# A nanobody against aspartate 1-decarboxylase

The target is bacterial aspartate 1-decarboxylase, the enzyme that converts aspartate to beta-alanine. The binding site combines parts of several strands with neighboring loops.

Target sequence: MLRNFLRSKIHGAVVTEANTAYVGSLAIDEDLMDLAGIQENEVVHIANVSNGERLTTYAIRAPRGSRVICANGAAAHRVSVGDKIIIFVFGWYDEREAAQHHPALVFVDRENKATHRPLREDHAQTAEEIATAEELIFLS

Starting nanobody: DVQLQESGGGLVQAGGSLRLSCAASGSLSDFFLLGWWRQAPGKEREFVARIDKSGNILLADSVKGRFTISIDSAENTLALQMNRLKPEDTAVYYCFAQSDGGYWGQGTQVTVSS

Folding the sequences together gives this model.
């Protein structure tokens, strides 16, 4: 039986632009897509930390180094420039795969530059924080 | 289909200035992202500067304080003013515009001699 698990996330991304006039998508700097293993046109889930909104859309590449996180189309109604978001992708795993699975966690600074900080700091992520993010995606 | 045409490249002495321009076949206001990338021989294309539809500017650390990106609405051109040029700025400079799709210009050569 396949189960749906978090495959990766980009945590703390700052929305750089929001445009209702374009075809719906989330444009993501290709550097971040590579680190998170996100391909163009792949379904992504967004939790907006700043306003509590959540949505599902698909990823498109923004050019490497641009540090762009841009919501286009209908997605732009759920975000504002400067909002902090979490971008999730999920995968289907059997029990063997799930037992060995470690999601890729990509953290960014306020300029959308990837950091190499450890997953755990002196203030470790709580199970509550992880469960809340998954619950927000699930309820959307 | 959008066509982008760069101009203003050339040979310049170190410490000198150049102004690059990028003309588009459509209105630049139709794009959520406009910018400049460059590629030196044997290296990957690297980010130089971008401006988004809100007017927010990002410059690469290597060019901050020396380069300025702007849009000339009257001429419908994207500009890159390059001051205090260094030999390491030598590259082909590409204009980029993005809306639903991304479009690259053919590039203009900038050569900085010491």
């Amino acid at each position: 039986m396949l189960r749906n698990f978090l495959r990766s996330k980009i945590h703390g991304a700052v929305v750089t632009e929001a445009n209702t006039a374009y075809v719906g998508s989330l444009a993501i700097d290709e550097d971040l897509m590579d680190l998170a293993g996100i391909q163009e046109n792949e379904v992504v889930h967004i939790a907006n930390v700043s306003n509590g909104e959540r949505l599902t859309t698909y990823a498109i590449r923004a050019p490497r180094g641009s540090r762009v996180i841009c919501a286009n189309g209908a997605a732009a109604h759920r975000v504002s420039v400067g909002d902090k978001i979490i971008i999730f992708v999920f995968g289907w795993y059997d029990e063997r795969e799930a037992a060995q699975h470690h999601p890729a966690l990509v953290f960014v600074d306020r300029e959308n530059k990837a950091t190499h900080r450890p997953l755990r700091e002196d203030h470790a992520q709580t199970a509550e924080e992880i469960a809340t993010a998954e619950e927000l995606i699930f309820l959307s | 289909d959008v066509q982008l045409q760069e101009s203003g490249g050339g040979l310049v002495q170190a410490g000198g200035s150049l102004r690059l321009s990028c003309a588009a076949s459509g209105s630049l206001s139709d794009f959520f992202l406009l910018g400049w990338w460059r590629q030196a021989p044997g290296k990957e294309r690297e980010f130089v500067a971008r401006i988004d539809k809100s007017g927010n500017i990002l410059l690469a650390d290597s060019v901050k304080g020396r380069f300025t990106i702007s849009i000339d609405s009257a001429e419908n051109t994207l500009a890159l003013q390059m001051n205090r040029l260094k030999p390491e700025d030598t590259a082909v400079y590409y204009c980029f515009a993005q809306s639903d799709g991304g479009y690259w210009g053919q590039g203009t050569q900038v050569t900085v001699s010491s």

All structures and outcomes here are computed predictions about the interface, not measurements. Each candidate is compared with the parent, the best design so far. Numbering runs sequentially along each chain, without an antibody scheme, and residues belong to the nanobody unless marked as the target's.

## Contacts across the CDRs

What does K53->Y do in CDR2? The lysine packs against and hydrogen-bonds to target Y22, while its backbone bonds to target E17. The mutation is predicted to be severely damaging. No reliable binding arrangement emerges, perhaps because a rigid ring cannot stand in for the flexible, charged chain.

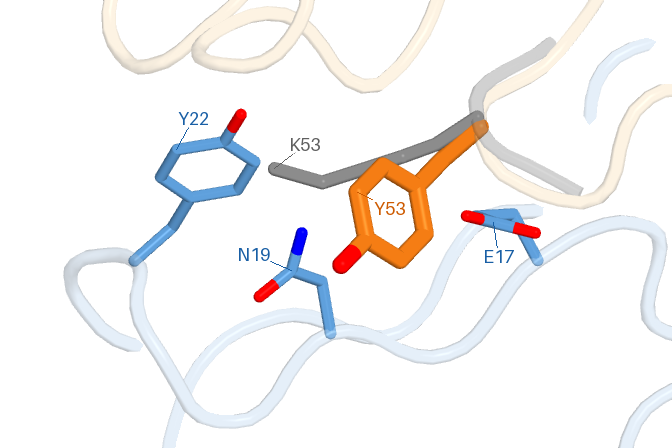
K53->Y near target E17, N19 and Y22, with the old side chain gray, the new one orange and target residues blue. Only one of the repeated predictions is pictured each time, with dashes for its possible hydrogen bonds; only those that persist from model to model count as bonds in the text.

How does Q98->M fare in CDR3, where glutamine hydrogen-bonds to the backbone of target R61? It is predicted to be advantageous and becomes the parent. Methionine trades that bond for packing against target I60 and A62, suggesting that this patch prefers a nonpolar partner.

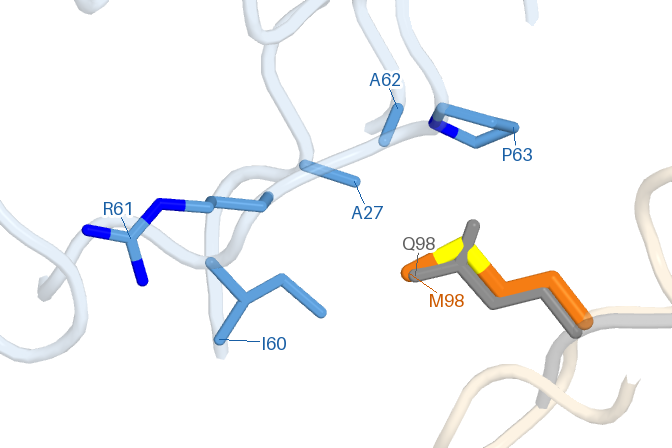
Q98->M beside target I60, R61 and A62.

What about D30->K, a charge reversal in CDR1? The aspartate bonds to target Y22 through its own backbone. The prediction is that lysine is tolerated, with no gain, so the parent stays. The bond persists, probably because it needs no particular side chain.

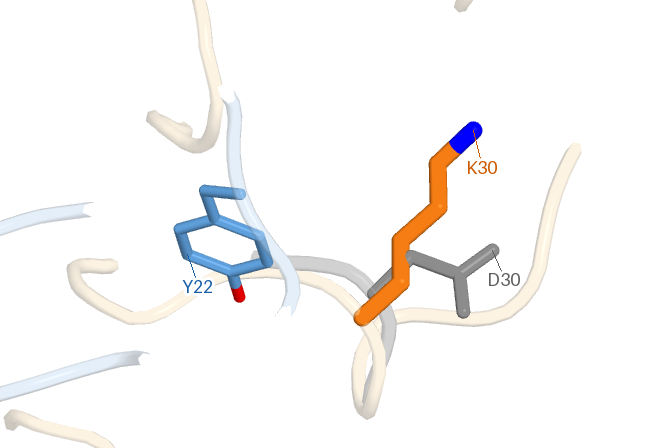
D30->K beside target Y22.

What follows from F96->L, at a CDR3 ring resting on target P63? The candidate is predicted to be heavily damaging. Leucine still meets the proline, but M98 shifts there from target I60, and K53 loses its bond to target E17. The cost may lie in this wider rearrangement.

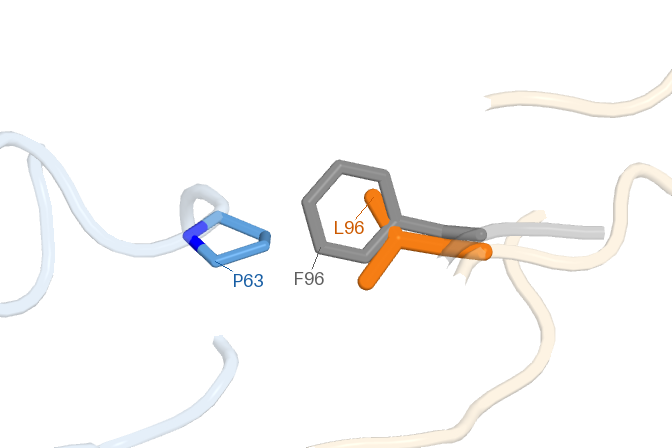
F96->L against target P63.

How does CDR2 respond to R50->Y? Arginine hydrogen-bonds to the backbone of target S66. Tyrosine is predicted to be very damaging, and the complex cannot be modelled with confidence, so there are no contacts to explain why.

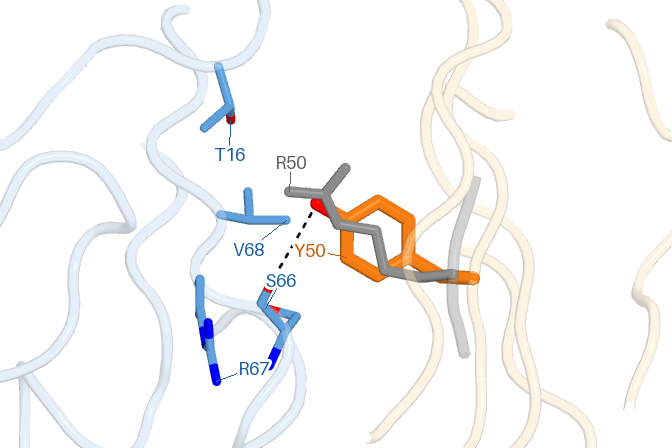
R50->Y near target S66, R67 and V68.

What happens with S99->G/D100->N, at CDR3 positions with no stable hold on the target in this parent? The pair is predicted to be advantageous and is carried forward. G99 only grazes target Y22, while N100 packs on it and bonds to the backbone of target V23. Added flexibility or the removed charge may help the loop settle, but the effects cannot be separated.

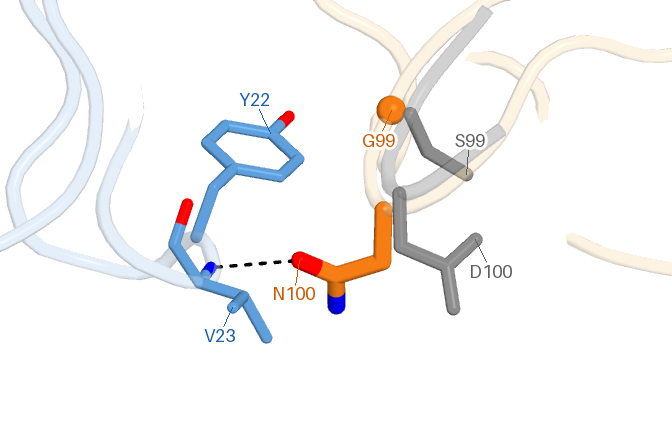
S99->G/D100->N beside target Y22 and V23.

## Around target E17 and Y22

What does D52->K/S54->T do in CDR2? D52 lies against target E17 despite their like charges, and S54 hydrogen-bonds to that glutamate. Together the mutations are predicted to be strongly damaging. K52 forms no salt bridge and merely brushes target T16, T54 disengages, and D30 and L33 lose their contacts. The pair seems to dislodge CDR1 as well.

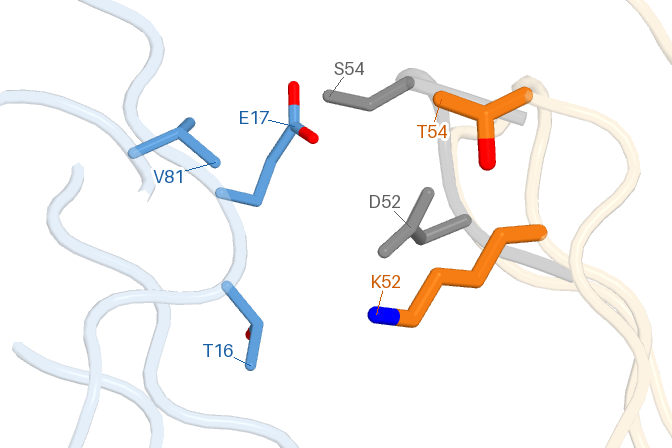
D52->K/S54->T near target T16 and E17.

And D30->A, which trims the residue whose backbone bonds to target Y22? Alanine is predicted to be tolerated, leaving the parent in place. The bond survives, again suggesting that the side chain contributes little.

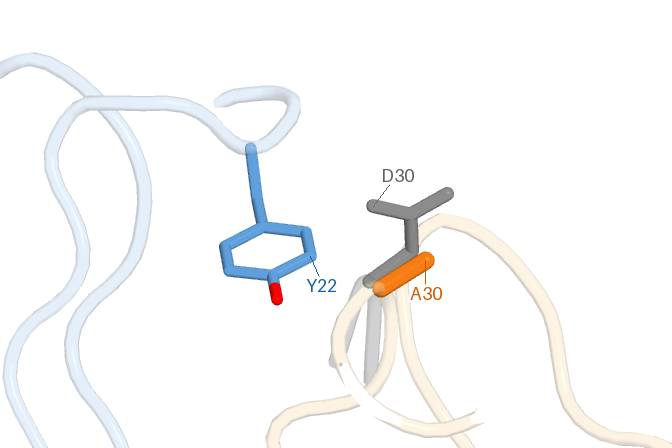
D30->A beside target Y22.

What comes of N100->Y, where asparagine contacts target Y22 and the backbone of target V23? This mutation is predicted to be damaging. Tyrosine packs on the valine but gives up both earlier contacts, so a small polar group probably fits better.

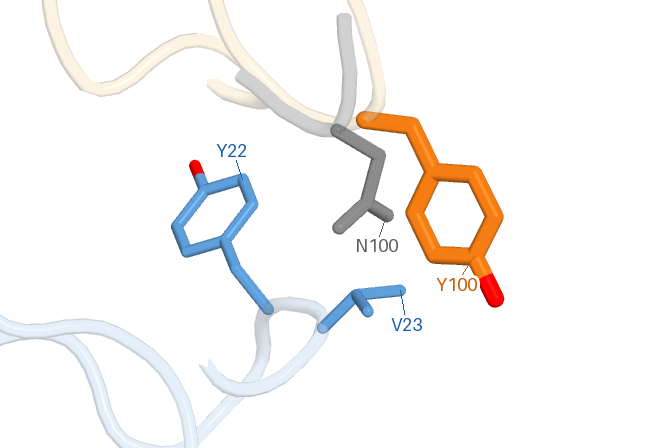
N100->Y beside target Y22 and V23.

## Target P63 to V68 and the neighboring strands

How does R50->Y fare in the current parent, where arginine still bonds to target S66? Once more it is predicted to be severely damaging. Tyrosine keeps the bond and packs on the serine, but L33, F47 and D52 lose packing against target P63, S66 and E17, respectively. The ring may push its neighbors out of position.

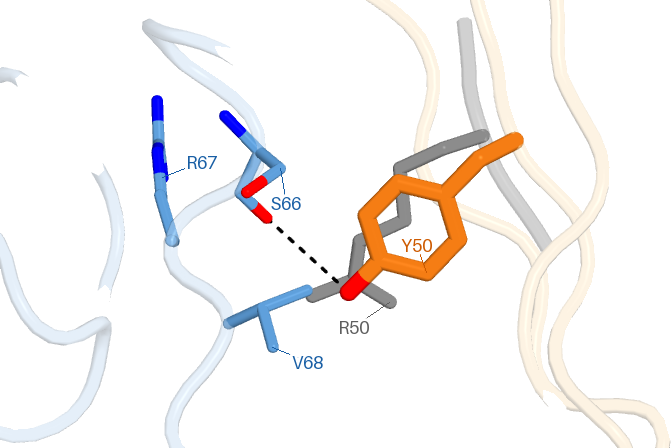
R50->Y beside target S66, R67 and V68.

What of D52->G/F96->V, shrinking the residues that lie against target E17 and P63? The combination is predicted to be tolerated and is not adopted. Both contacts become faint, while F32 gains contacts with target E17 and Y22, and R50 with target V68. These gains may offset the losses, so valine alone is not shown to be harmless.

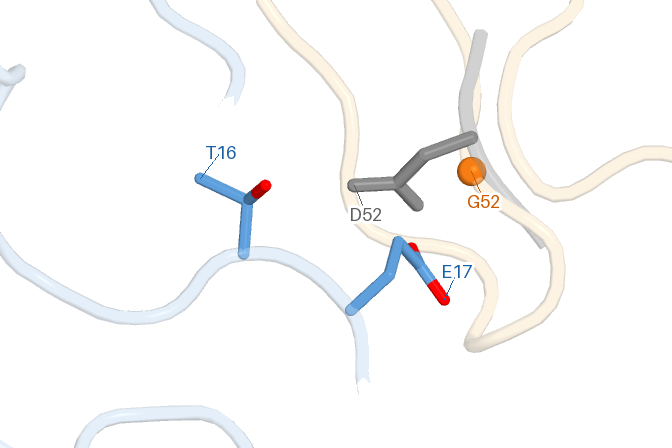
D52->G near target T16 and E17.

What does F32->W bring to CDR1, where phenylalanine packs on target Y22, A27 and C70? Tryptophan is predicted to be advantageous, giving a new parent. It keeps those partners and reaches target V68, although N100 lets go of target Y22. The larger ring probably fills this mostly nonpolar patch more fully.

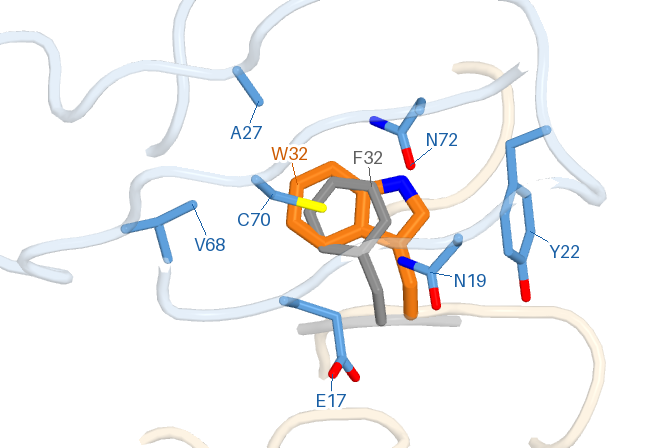
F32->W among target Y22, A27, V68 and C70.

How does R50->Q/G99->A turn out? Arginine bonds to target S66, and glycine skims target Y22. The prediction is a damaging change. Q50 keeps the bond and packs on the serine, and A99 packs on the tyrosine, but F47 loses target S66, as it does with Y50. That hints at a role for arginine beyond its bond, though alanine may share the blame.

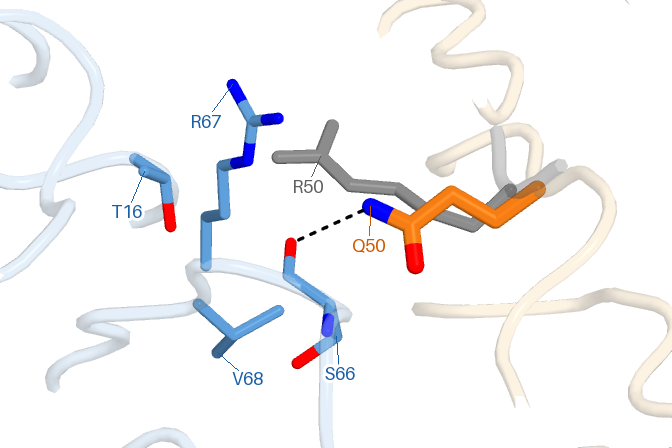
R50->Q beside target S66, R67 and V68.

## Where CDR1 and CDR2 meet the target

What is the effect of F31->H/W32->F? F31 hardly reaches target Y22, whereas W32 covers target Y22, A27, V68 and C70. This candidate is predicted to be damaging. H31 remains peripheral and F32 falls short of target V68. Undoing the earlier tryptophan gain is the likely cause, although histidine is not tested alone.

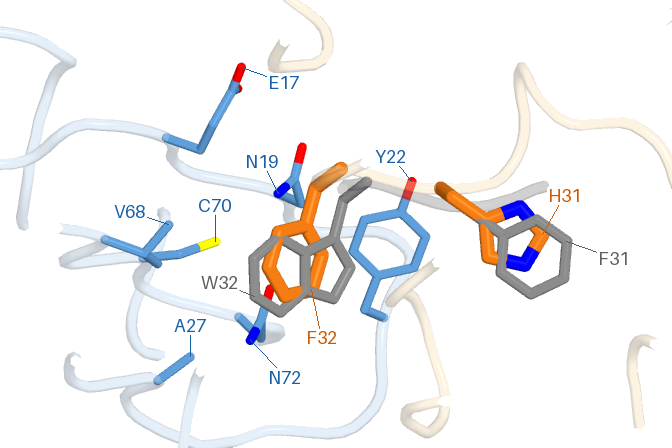
F31->H/W32->F near target Y22, A27, V68 and C70.

What does S54->T do alone, where serine's backbone bonds to target E17? It is predicted to be tolerated, and the parent is unchanged. Threonine keeps only a glancing contact, so the bond appears dispensable. This points to K52, or the combination, as the trouble with D52->K/S54->T, though the parent differs.

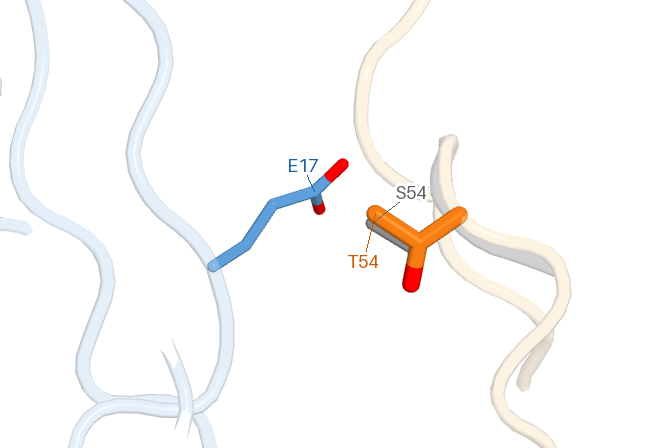
S54->T beside target E17.

How about D30->E, lengthening the acid whose backbone bonds to target Y22? Glutamate is predicted to be tolerated but offers no advantage and is not kept. As with lysine and alanine, the bond remains.

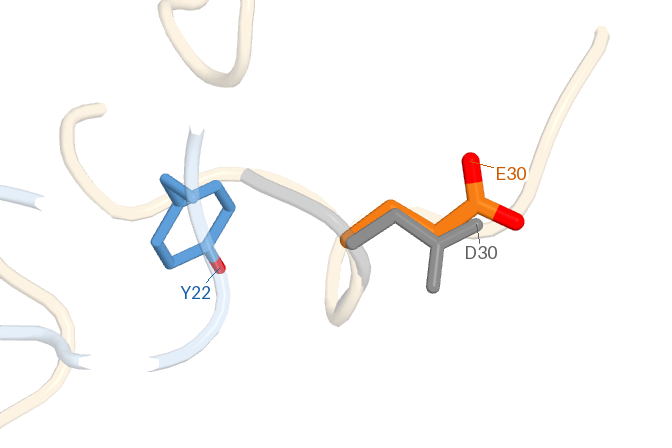
D30->E beside target Y22.

What happens when D52->Y replaces the acid lying against target E17? Overall it is predicted to be tolerated, so the parent stands. Tyrosine bonds to target T16 and packs on target T16, E17 and V68, but K53 loses its hydrogen bonds and L33 leaves target P63. Gains and losses seem to cancel.

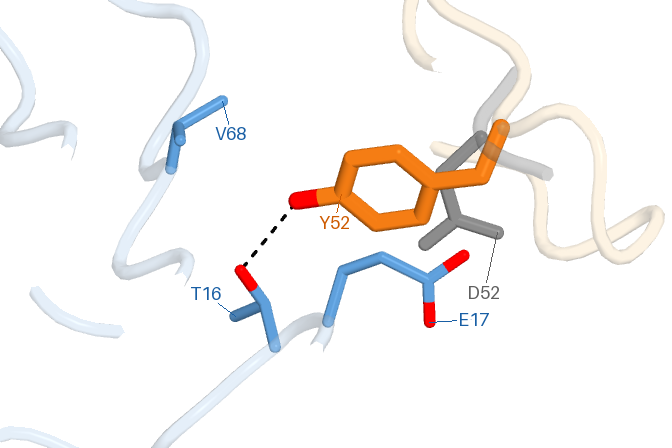
D52->Y among target T16, E17 and V68.

How does D30->L/W32->H fare, changing both the backbone partner of target Y22 and the ring spanning target Y22, A27, V68 and C70? It is predicted to be highly damaging. L30 keeps its bond, while H32 abandons target A27 and V68 for the polar target E17 and N19. L33 and K53 also lose contacts. Given the tolerance at position 30, histidine is the likelier cause, though it is not isolated.

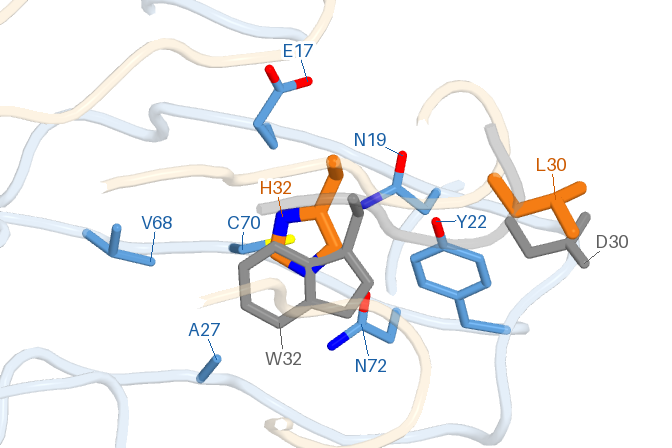
D30->L/W32->H near target E17, N19, Y22, A27 and V68.

## What the target wants

The best design carries F32->W/Q98->M/S99->G/D100->N. Its interface is modelled with confidence and is predicted to be far better than the starting one.

Final nanobody: DVQLQESGGGLVQAGGSLRLSCAASGSLSDFWLLGWWRQAPGKEREFVARIDKSGNILLADSVKGRFTISIDSAENTLALQMNRLKPEDTAVYYCFAMGNGGYWGQGTQVTVSS

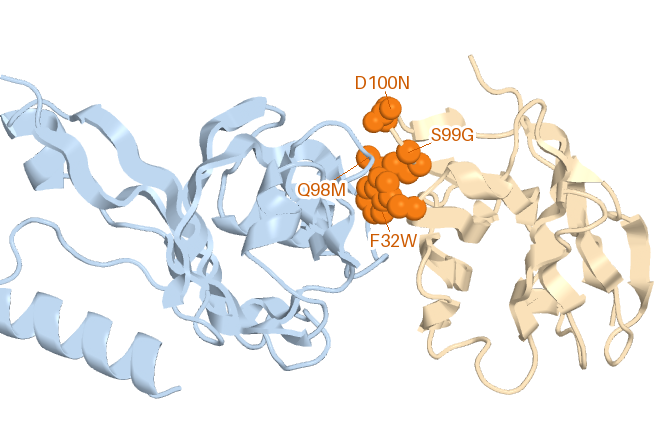
The final complex, with the target pale blue, the nanobody pale orange and side chains that differ from the start as orange spheres.

The predictions favor a large aromatic at position 32, covering target Y22, A27, V68 and C70, and a flexible nonpolar chain at 98, against target I60. They also favor G99 paired with a small, neutral, polar N100 that bonds to the backbone of target V23.

They support keeping R50 by target S66, K53 by target E17 and Y22, and F96 on target P63. L33 and framework residues W37, F47 and W104 also pack along target P63 to V68, though none is varied here.

Position 30 accepts varied side chains, 54 accepts threonine, and 52 accepts tyrosine. The predictions argue against tyrosine at 50, 53 or 100, leucine at 96 and, less certainly, histidine at 32, glutamine at 50 or lysine at 52. A new contact offers little predicted benefit when it displaces those around it.